The starting design is an antibody Fv set against a helix of a eukaryotic 4a-hydroxytetrahydrobiopterin dehydratase. Every verdict on binding comes from a predicted interface, so structures and outcomes alike are computed, not measured.

Target: CGRDTPLLPADVVAARLPFLPDWALSDDGKAISRSFVAKNWGAAMAFINAASEVCEDEGHHPDLHLTNWRDVRVVLSTHAVGGLTLPDLVLAAKLDTVEVE

Starting Fv: VH: EVQLVESGGGLIQPGGSLRLSCSASEFTLRDGAVTWVRQAPGKGLEWVSIIFPRGKTSYADSVKGRFSISRDDSRNTLYLQMNSLRAEDTAVYYCARHTFSESDGPGGTLEVIWGQGTMVTVSS VL: QSALTQPPSASGSPGQSVTISCTGTRSDIGGGNAVSWYQQHPGKAPKLIISETSKRASGVPARFSGSKSGNRASLTVSGLQTEDEADYYCSSFKEGEFQFVFGTGTKVTVL

A model of the two together, with the target as the first chain:
Amino acid sequence: CGRDTPLLPADVVAARLPFLPDWALSDDGKAISRSFVAKNWGAAMAFINAASEVCEDEGHHPDLHLTNWRDVRVVLSTHAVGGLTLPDLVLAAKLDTVEVE
Amino acid sequence: EVQLVESGGGLIQPGGSLRLSCSASEFTLRDGAVTWVRQAPGKGLEWVSIIFPRGKTSYADSVKGRFSISRDDSRNTLYLQMNSLRAEDTAVYYCARHTFSESDGPGGTLEVIWGQGTMVTVSS
Amino acid sequence: QSALTQPPSASGSPGQSVTISCTGTRSDIGGGNAVSWYQQHPGKAPKLIISETSKRASGVPARFSGSKSGNRASLTVSGLQTEDEADYYCSSFKEGEFQFVFGTGTKVTVL
Repeated sequence: CGRDTPLLPADVVAARLPFLPDWALSDDGKAISRSFVAKNWGAAMAFINAASEVCEDEGHHPDLHLTNWRDVRVVLSTHAVGGLTLPDLVLAAKLDTVEVE
Repeated sequence: EVQLVESGGGLIQPGGSLRLSCSASEFTLRDGAVTWVRQAPGKGLEWVSIIFPRGKTSYADSVKGRFSISRDDSRNTLYLQMNSLRAEDTAVYYCARHTFSESDGPGGTLEVIWGQGTMVTVSS
Repeated sequence: QSALTQPPSASGSPGQSVTISCTGTRSDIGGGNAVSWYQQHPGKAPKLIISETSKRASGVPARFSGSKSGNRASLTVSGLQTEDEADYYCSSFKEGEFQFVFGTGTKVTVL
């Protein structure tokens, strides 16, 4: 993942992003992110731990930010190619199945 | 087999209510966006509503406030609650599920699974 | 009114090319929106043939192609076959509103 993975053209990203309504495209078009406020610390950590298992299974890993004890932000990009690839969108969709309290 | 099956259609008077169901076999509805699309007899396709994996919904202006889409993940079933029915709601109602296949190489390919449709007739 | 405009009919002889237009606005075609095309035979559910403006769905013959320019998308069937006789609908996802819109439909007749 990320070695020979092609960079997605902007029009492909635009076509698929509506199917990921909780994910926002960065201003430079190179990343997508999703933010939410968990119920409490335990809920934030539960999401992060469940998300970690999904990421390991996929072999693709986001930047994960836990701040203010329950503010979670997930950022997906393929650093090796400097932008978005199909694995980024696939992982975003799979992370949408992880419960958040 | 991989399929969607709609049910719950029938004859109803104007002002009535009806609930449509769409059951999925051999795939999980929650993993993709699922839509209702209708087609009046002899007419074209009209989008009705969508529900996304995280539960966000959207509706066509023509049904907003009268129709409600929902999904029961434990039963792998999509619903359309239709209230305040009008003659213009007469149509075959299809459910359709949108996913992107990874198996078609880099970029993937959109896949859409359609049900067979269920007929709703709104008439006095 | 939000339907995309298509010609009501189009026809050609076997082996000829038929092009179907789908005209909308910047908010549904012209603003980078992906356009899909569906084929529907009588009594059947629609079948996806083109997605993301020009990408053929799995199993769809190479004679089907799609393109767009400005607020107009096009489906071309080159080398028309008798089984291509069907209704064709374009669709797009409206920018910023999470709403699909379909075209008015085109009946293709093979002469």

Numbering is sequential along each chain, not by an antibody scheme. Target Phe19 is central, surrounded by heavy Ala33, Phe52, His98 and Phe100 and light Phe100. Nearby, target Arg16 lies against heavy Phe100, hydrogen-bonds to the backbone of heavy Gly107 and Gly108, and forms a salt bridge with light Glu52. Heavy Arg30 and Arg54 reach a more polar patch.

## Design 1: light 57

Light Ala57 to Pro, in CDR-L2, makes predicted binding much stronger, and this becomes the current lead. Neither residue keeps steady contact with the target, so contacts do not explain the gain. Proline may stiffen the local backbone.

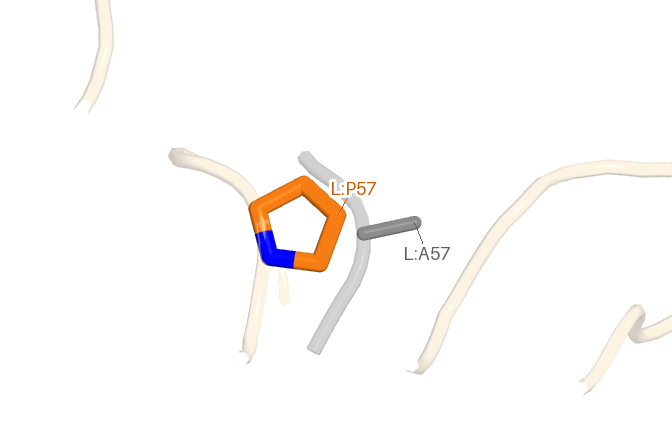
Light Ala57 to Pro, old side chain gray and new orange, with no target residue (blue in other close-ups) near enough to draw. The close-ups each come from a single predicted structure, whose polar contacts are dashed; the description keeps to bonds found in a majority of the models.

## Design 2: light 32 and 93

Light Gly32 to Lys and Phe93 to Met are together predicted to be helpful, and both carry forward. In CDR-L1, lysine rests on target Ala14, where glycine only grazed Ala15. In CDR-L3, methionine trades target Pro18 for Phe19. Light Phe98 picks up Pro18, while light Ala34 leaves Ala15. Neither swap can be credited alone.

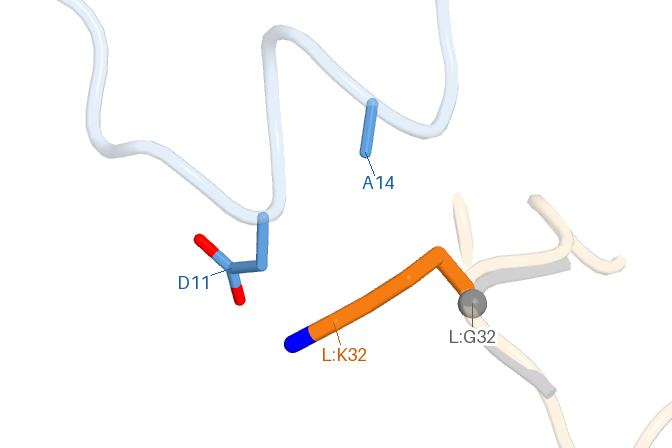
Light Gly32 to Lys beside target Asp11 and Ala14.

## Design 3: heavy 100 and 110

With heavy Phe100 to Trp and Leu110 to Phe, both in CDR-H3, predicted binding is much weaker than the current lead's. Tryptophan keeps target Arg16, Phe19 and Leu20 but exchanges Leu89 for Leu86. The new phenylalanine holds target Phe19 and loses Arg16. The larger rings may fit this space poorly.

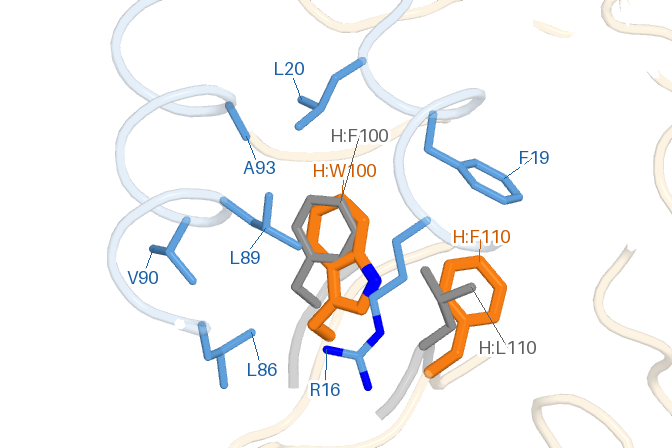
Heavy Phe100 to Trp and Leu110 to Phe among target Arg16, Phe19, Leu86 and Leu89.

## Design 4: heavy 100 and 110

Heavy Phe100 to Asp with Leu110 to Trp is expected to reduce affinity sharply. Aspartate forms a salt bridge with target Arg16 but gives up Phe19, Leu20 and Leu89, while tryptophan retains leucine's partners. Heavy Glu102 also pairs with target Lys94. The added charge pairs apparently cannot replace hydrophobic packing.

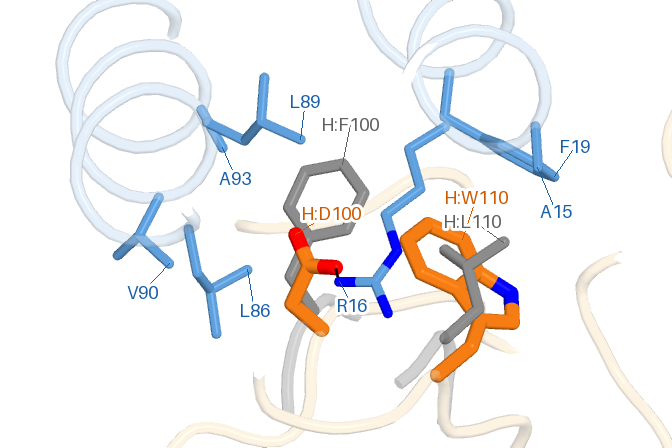
Heavy Phe100 to Asp and Leu110 to Trp near target Arg16, Phe19 and Leu86.

## Design 5: heavy 102 and 110

The design with heavy Glu102 to Thr and Leu110 to Tyr is far less likely to bind, by the model. Threonine sits on target Leu86 as glutamate did. Tyrosine loses target Arg16, and heavy Phe100 comes off target Leu20 and Leu89, suggesting a disturbance that spreads through CDR-H3.

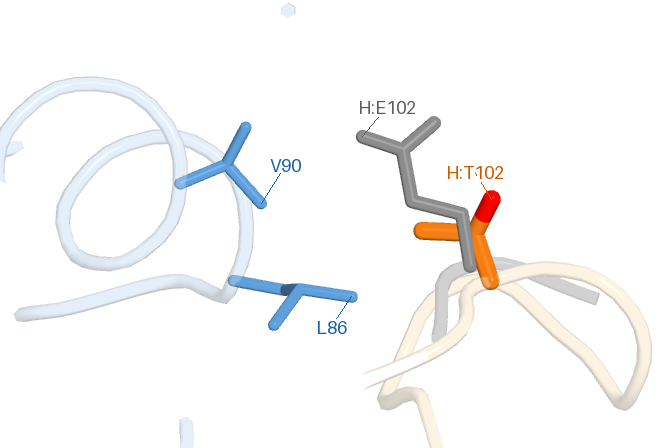
Heavy Glu102 to Thr beside target Leu86 and Val90.

## Design 6: heavy 30 and 102

Heavy Arg30 to Ala and Glu102 to Ala are expected to enhance affinity, and both join the current lead. The CDR-H1 arginine's salt bridge to target Glu99 disappears, and the alanines only brush target Thr97 and Leu86. Heavy Asp31, however, gains a salt bridge to target Lys94, which may outweigh those losses.

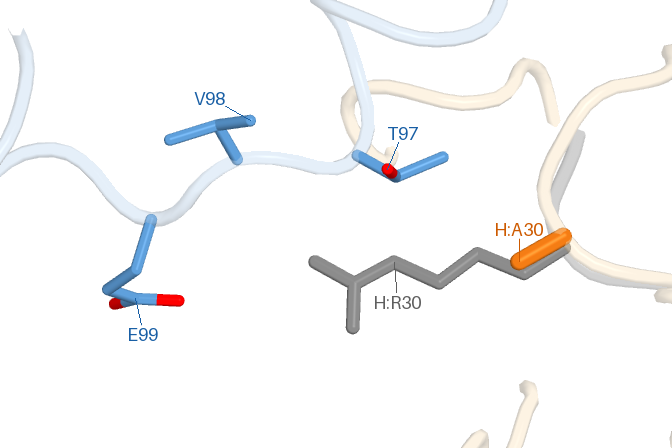
Heavy Arg30 to Ala beside target Thr97, Val98 and Glu99.

## Design 7: heavy 54 and 100

Predicted binding is far weaker after heavy Arg54 to Ser and Phe100 to Asp. In CDR-H2, serine keeps target Asp96 but loses Arg34 and the salt bridge to Asp22. Aspartate finds no steady partner where the ring touched target Arg16, Phe19, Leu20, Leu89 and Val90. Either loss could matter.

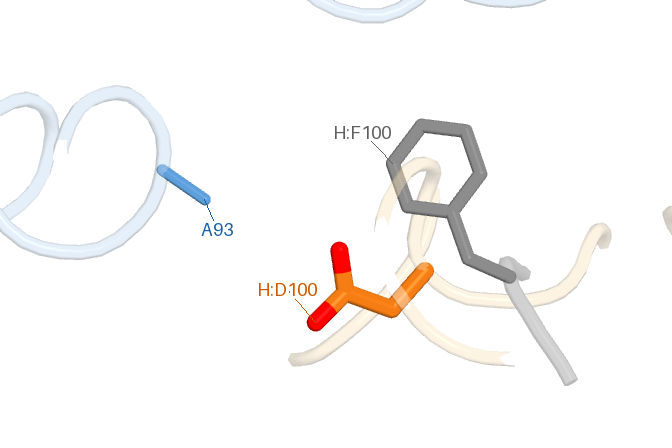
Heavy Phe100 to Asp near target Ala93, with the old binder laid onto the new pose.

## Design 8: light 52 and 100

Light Glu52 to Asp plus Phe100 to Arg is predicted to be very harmful. The shorter acid still pairs with target Arg16 but no longer lies against it. The CDR-L3 arginine hardly reaches target Phe19, probably a poor substitute for an aromatic neighbour. The bridge from heavy Asp31 to target Lys94 also goes.

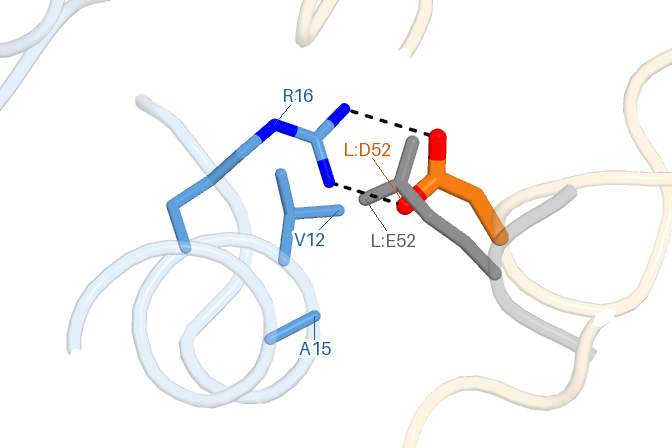
Light Glu52 to Asp beside target Val12, Ala15 and Arg16.

## Design 9: heavy 107 and light 100

Heavy Gly107 to Leu and light Phe100 to Tyr give weaker predicted binding. Leucine preserves the backbone hydrogen bond to target Arg16 and adds Pro6 and Leu8, and tyrosine stays on Phe19. Heavy Phe100 loses target Val90, but the contacts offer no clear explanation.

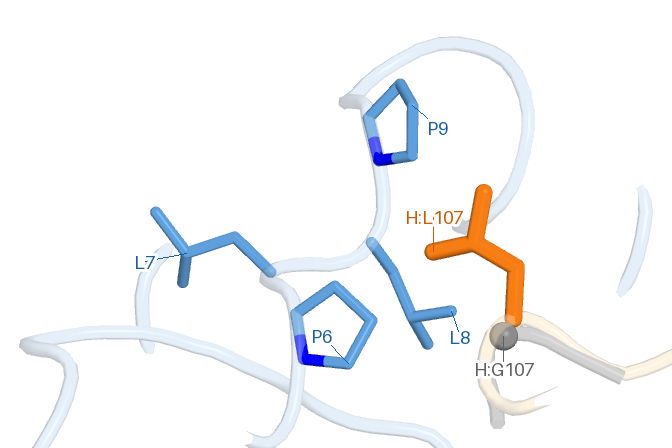
Heavy Gly107 to Leu alongside target Pro6, Leu7, Leu8 and Pro9.

## Design 10: heavy 56 and 102

Heavy Lys56 to Leu and Ala102 to Phe leave the Fv much less likely to bind, by the model. In the current lead, the CDR-H2 lysine rests on target Pro21 and the alanine skims Leu86. The variant cannot be placed reliably, so the cause remains open.

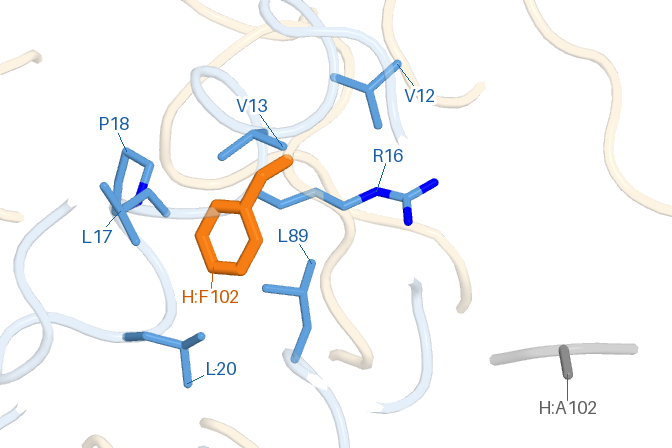
Heavy Ala102 to Phe, laid onto the earlier pose, with target Val12, Arg16, Leu20 and Leu89.

## Design 11: heavy 102 and 110

A large reduction in affinity is expected from heavy Ala102 to Ile and Leu110 to Gln. Isoleucine makes fuller contact with target Leu86, but glutamine loses Arg16, and heavy Phe100 trades target Val90 for Leu86. A polar amide may suit the edge of target Phe19 less well than leucine.

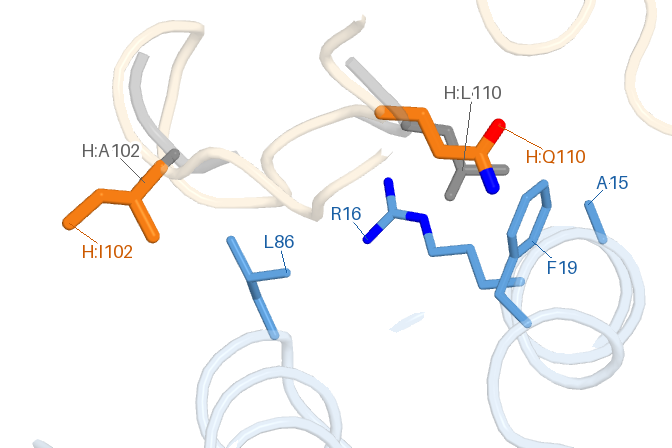
Heavy Leu110 to Gln and Ala102 to Ile near target Arg16, Phe19 and Leu86.

## Design 12: heavy 54 and 107

Heavy Arg54 to Asp and Gly107 to Asp are predicted to be strongly harmful. No trustworthy pose emerges. An acid replacing the arginine would face target Asp22 and Asp96, so repulsion is plausible, though losing the original salt bridge or the glycine beside target Arg16 might suffice.

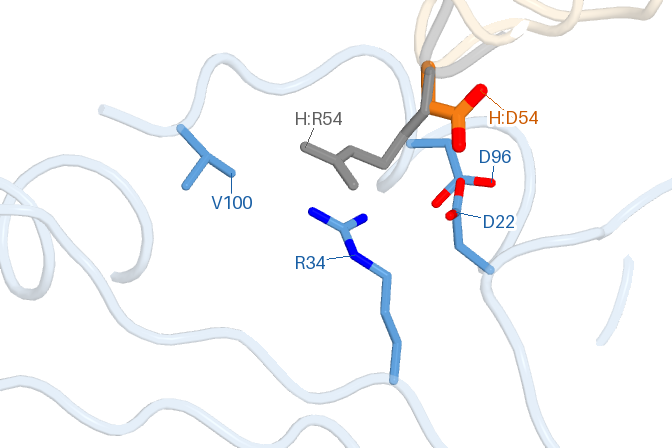
Heavy Arg54 to Asp, laid onto the earlier pose, with target Asp22, Arg34 and Asp96.

## Design 13: heavy 100

Heavy Phe100 to Tyr, on its own, makes predicted binding much weaker. The ring keeps target Arg16 but loses Phe19, Leu20, Leu89 and Val90, and heavy Leu110 also leaves target Arg16. Only a hydroxyl has been added, which suggests that this hydrophobic pocket is particular about both shape and polarity.

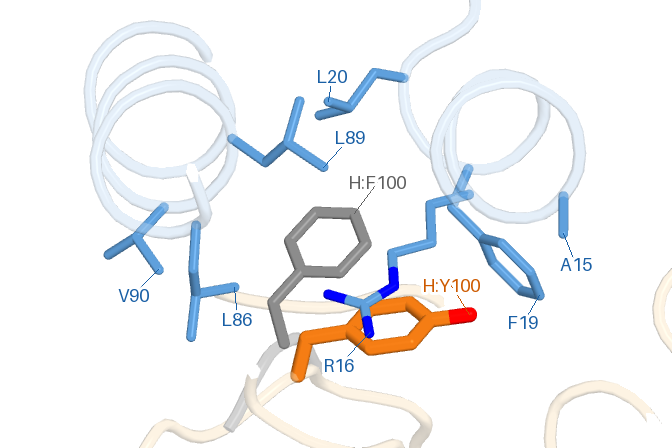
Heavy Phe100 to Tyr among target Arg16, Phe19, Leu20, Leu89 and Val90.

## Design 14: heavy 54 and 107

With heavy Arg54 to Ile and Gly107 to Arg, the model finds binding far less likely. The pose is too uncertain to read. Isoleucine cannot form the salt bridge to target Asp22, and arginine could crowd the loop that hydrogen-bonds to target Arg16.

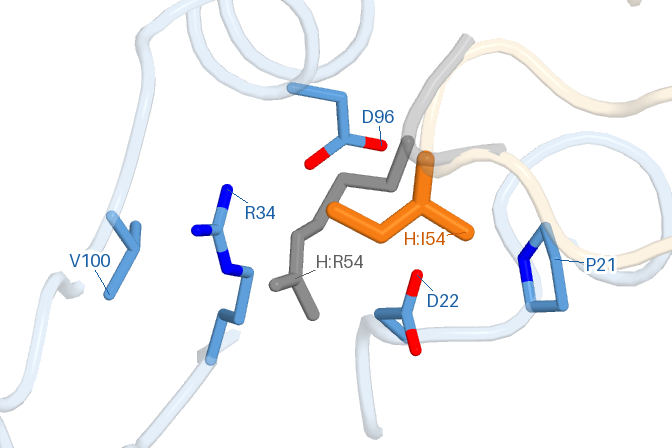
Heavy Arg54 to Ile, laid onto the earlier pose, with target Asp22, Arg34 and Asp96.

## Design 15: heavy 100 and 101

Heavy Phe100 to Tyr with Ser101 to Asn is expected to reduce affinity greatly. Tyrosine again holds only target Arg16, and asparagine loses serine's glancing contact with target Leu86. The neighbouring swap does not restore the ring's packing.

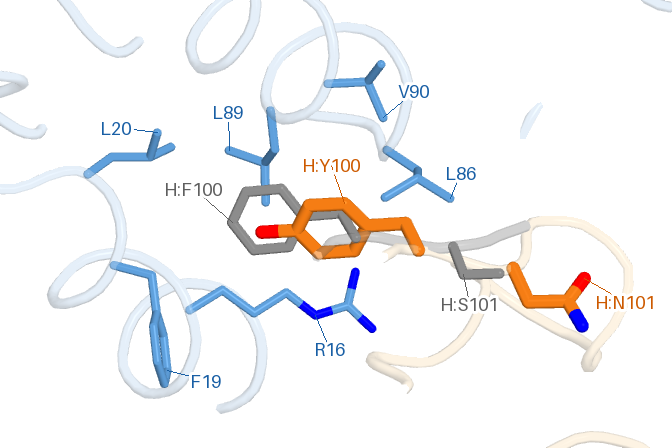
Heavy Phe100 to Tyr and Ser101 to Asn near target Arg16, Phe19 and Leu86.

## Design 16: heavy 54 and light 52

Heavy Arg54 to Tyr and light Glu52 to Pro yield far weaker predicted binding. Their salt bridges to target Asp22 and Arg16 vanish and the Fv shifts, leaving tyrosine on target Thr97 and proline on Asp11 and Ala15. Heavy Asp31 also parts from target Lys94. These charge pairs may help set the orientation.

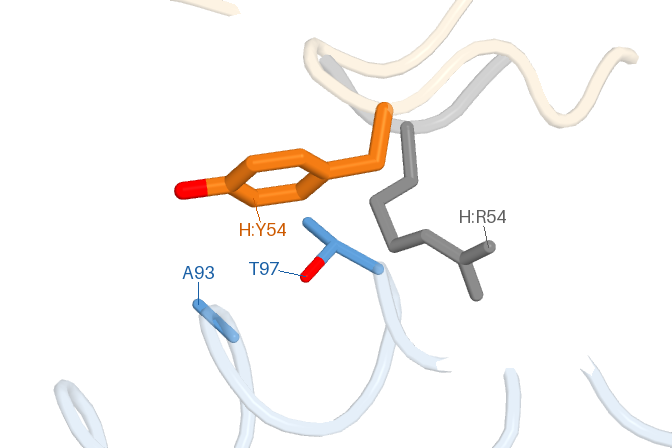
Heavy Arg54 to Tyr near target Ala93 and Thr97, with the old binder laid onto the new pose.

## Design 17: heavy 98 and light 32

Heavy His98 to Thr with light Lys32 to Trp is predicted to be very harmful. The original residues touch target Phe19 and Ala14, respectively. Without a dependable pose for the variant, the effects of shrinking one and enlarging the other cannot be traced.

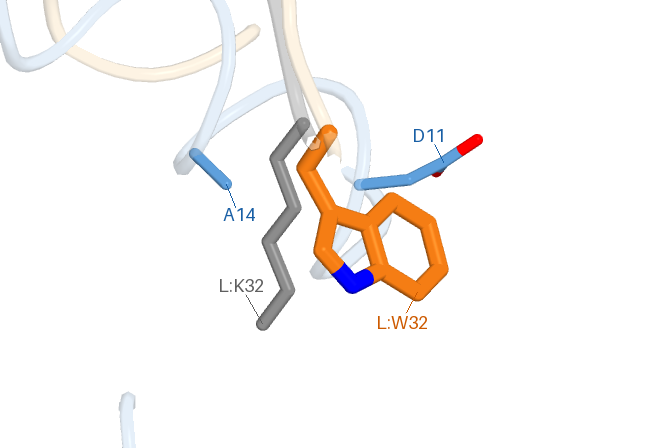
Light Lys32 to Trp, laid onto the earlier pose, with target Asp11 and Ala14.

## What the target wants

Design 6 is the best overall, with much stronger predicted binding than the start. It carries light Ala57 to Pro, Gly32 to Lys and Phe93 to Met, plus heavy Arg30 to Ala and Glu102 to Ala.

Final Fv: VH: EVQLVESGGGLIQPGGSLRLSCSASEFTLADGAVTWVRQAPGKGLEWVSIIFPRGKTSYADSVKGRFSISRDDSRNTLYLQMNSLRAEDTAVYYCARHTFSASDGPGGTLEVIWGQGTMVTVSS VL: QSALTQPPSASGSPGQSVTISCTGTRSDIGGKNAVSWYQQHPGKAPKLIISETSKRPSGVPARFSGSKSGNRASLTVSGLQTEDEADYYCSSMKEGEFQFVFGTGTKVTVL

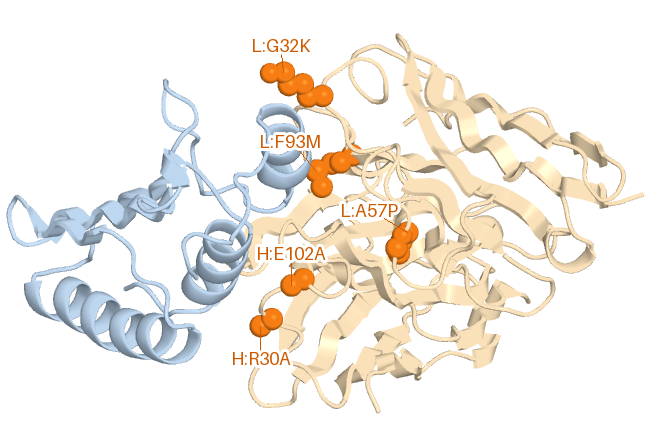
The final complex, target pale blue and binder pale orange, with side chains changed from the start as orange spheres.

Most clearly, the predictions favor phenylalanine at heavy 100, against target Arg16, Phe19, Leu20, Leu89 and Val90, and proline at light 57, outside the contact surface. Single swaps support both, whereas the rest comes from paired swaps or modelled contacts.

Around target Phe19, they favor rings and nonpolar side chains: heavy Phe52, His98 and Leu110, and light Met93 and Phe100. Target Arg16 is held by light Glu52 and the backbone of heavy Gly107 and Gly108. Further out, heavy Arg54 and Asp31 complement target Asp22 and Lys94, light Lys32 covers target Ala14, and alanine suffices at heavy 30 and 102.

The predictions argue against larger, hydroxyl-bearing or acidic residues at heavy 100, and against trading hydrophobic packing for salt bridges. Replacing heavy Arg54, Gly107 or Leu110, or light Glu52 or Phe100, also looks best avoided, since every design that does so has weaker predicted binding, though always alongside a second swap.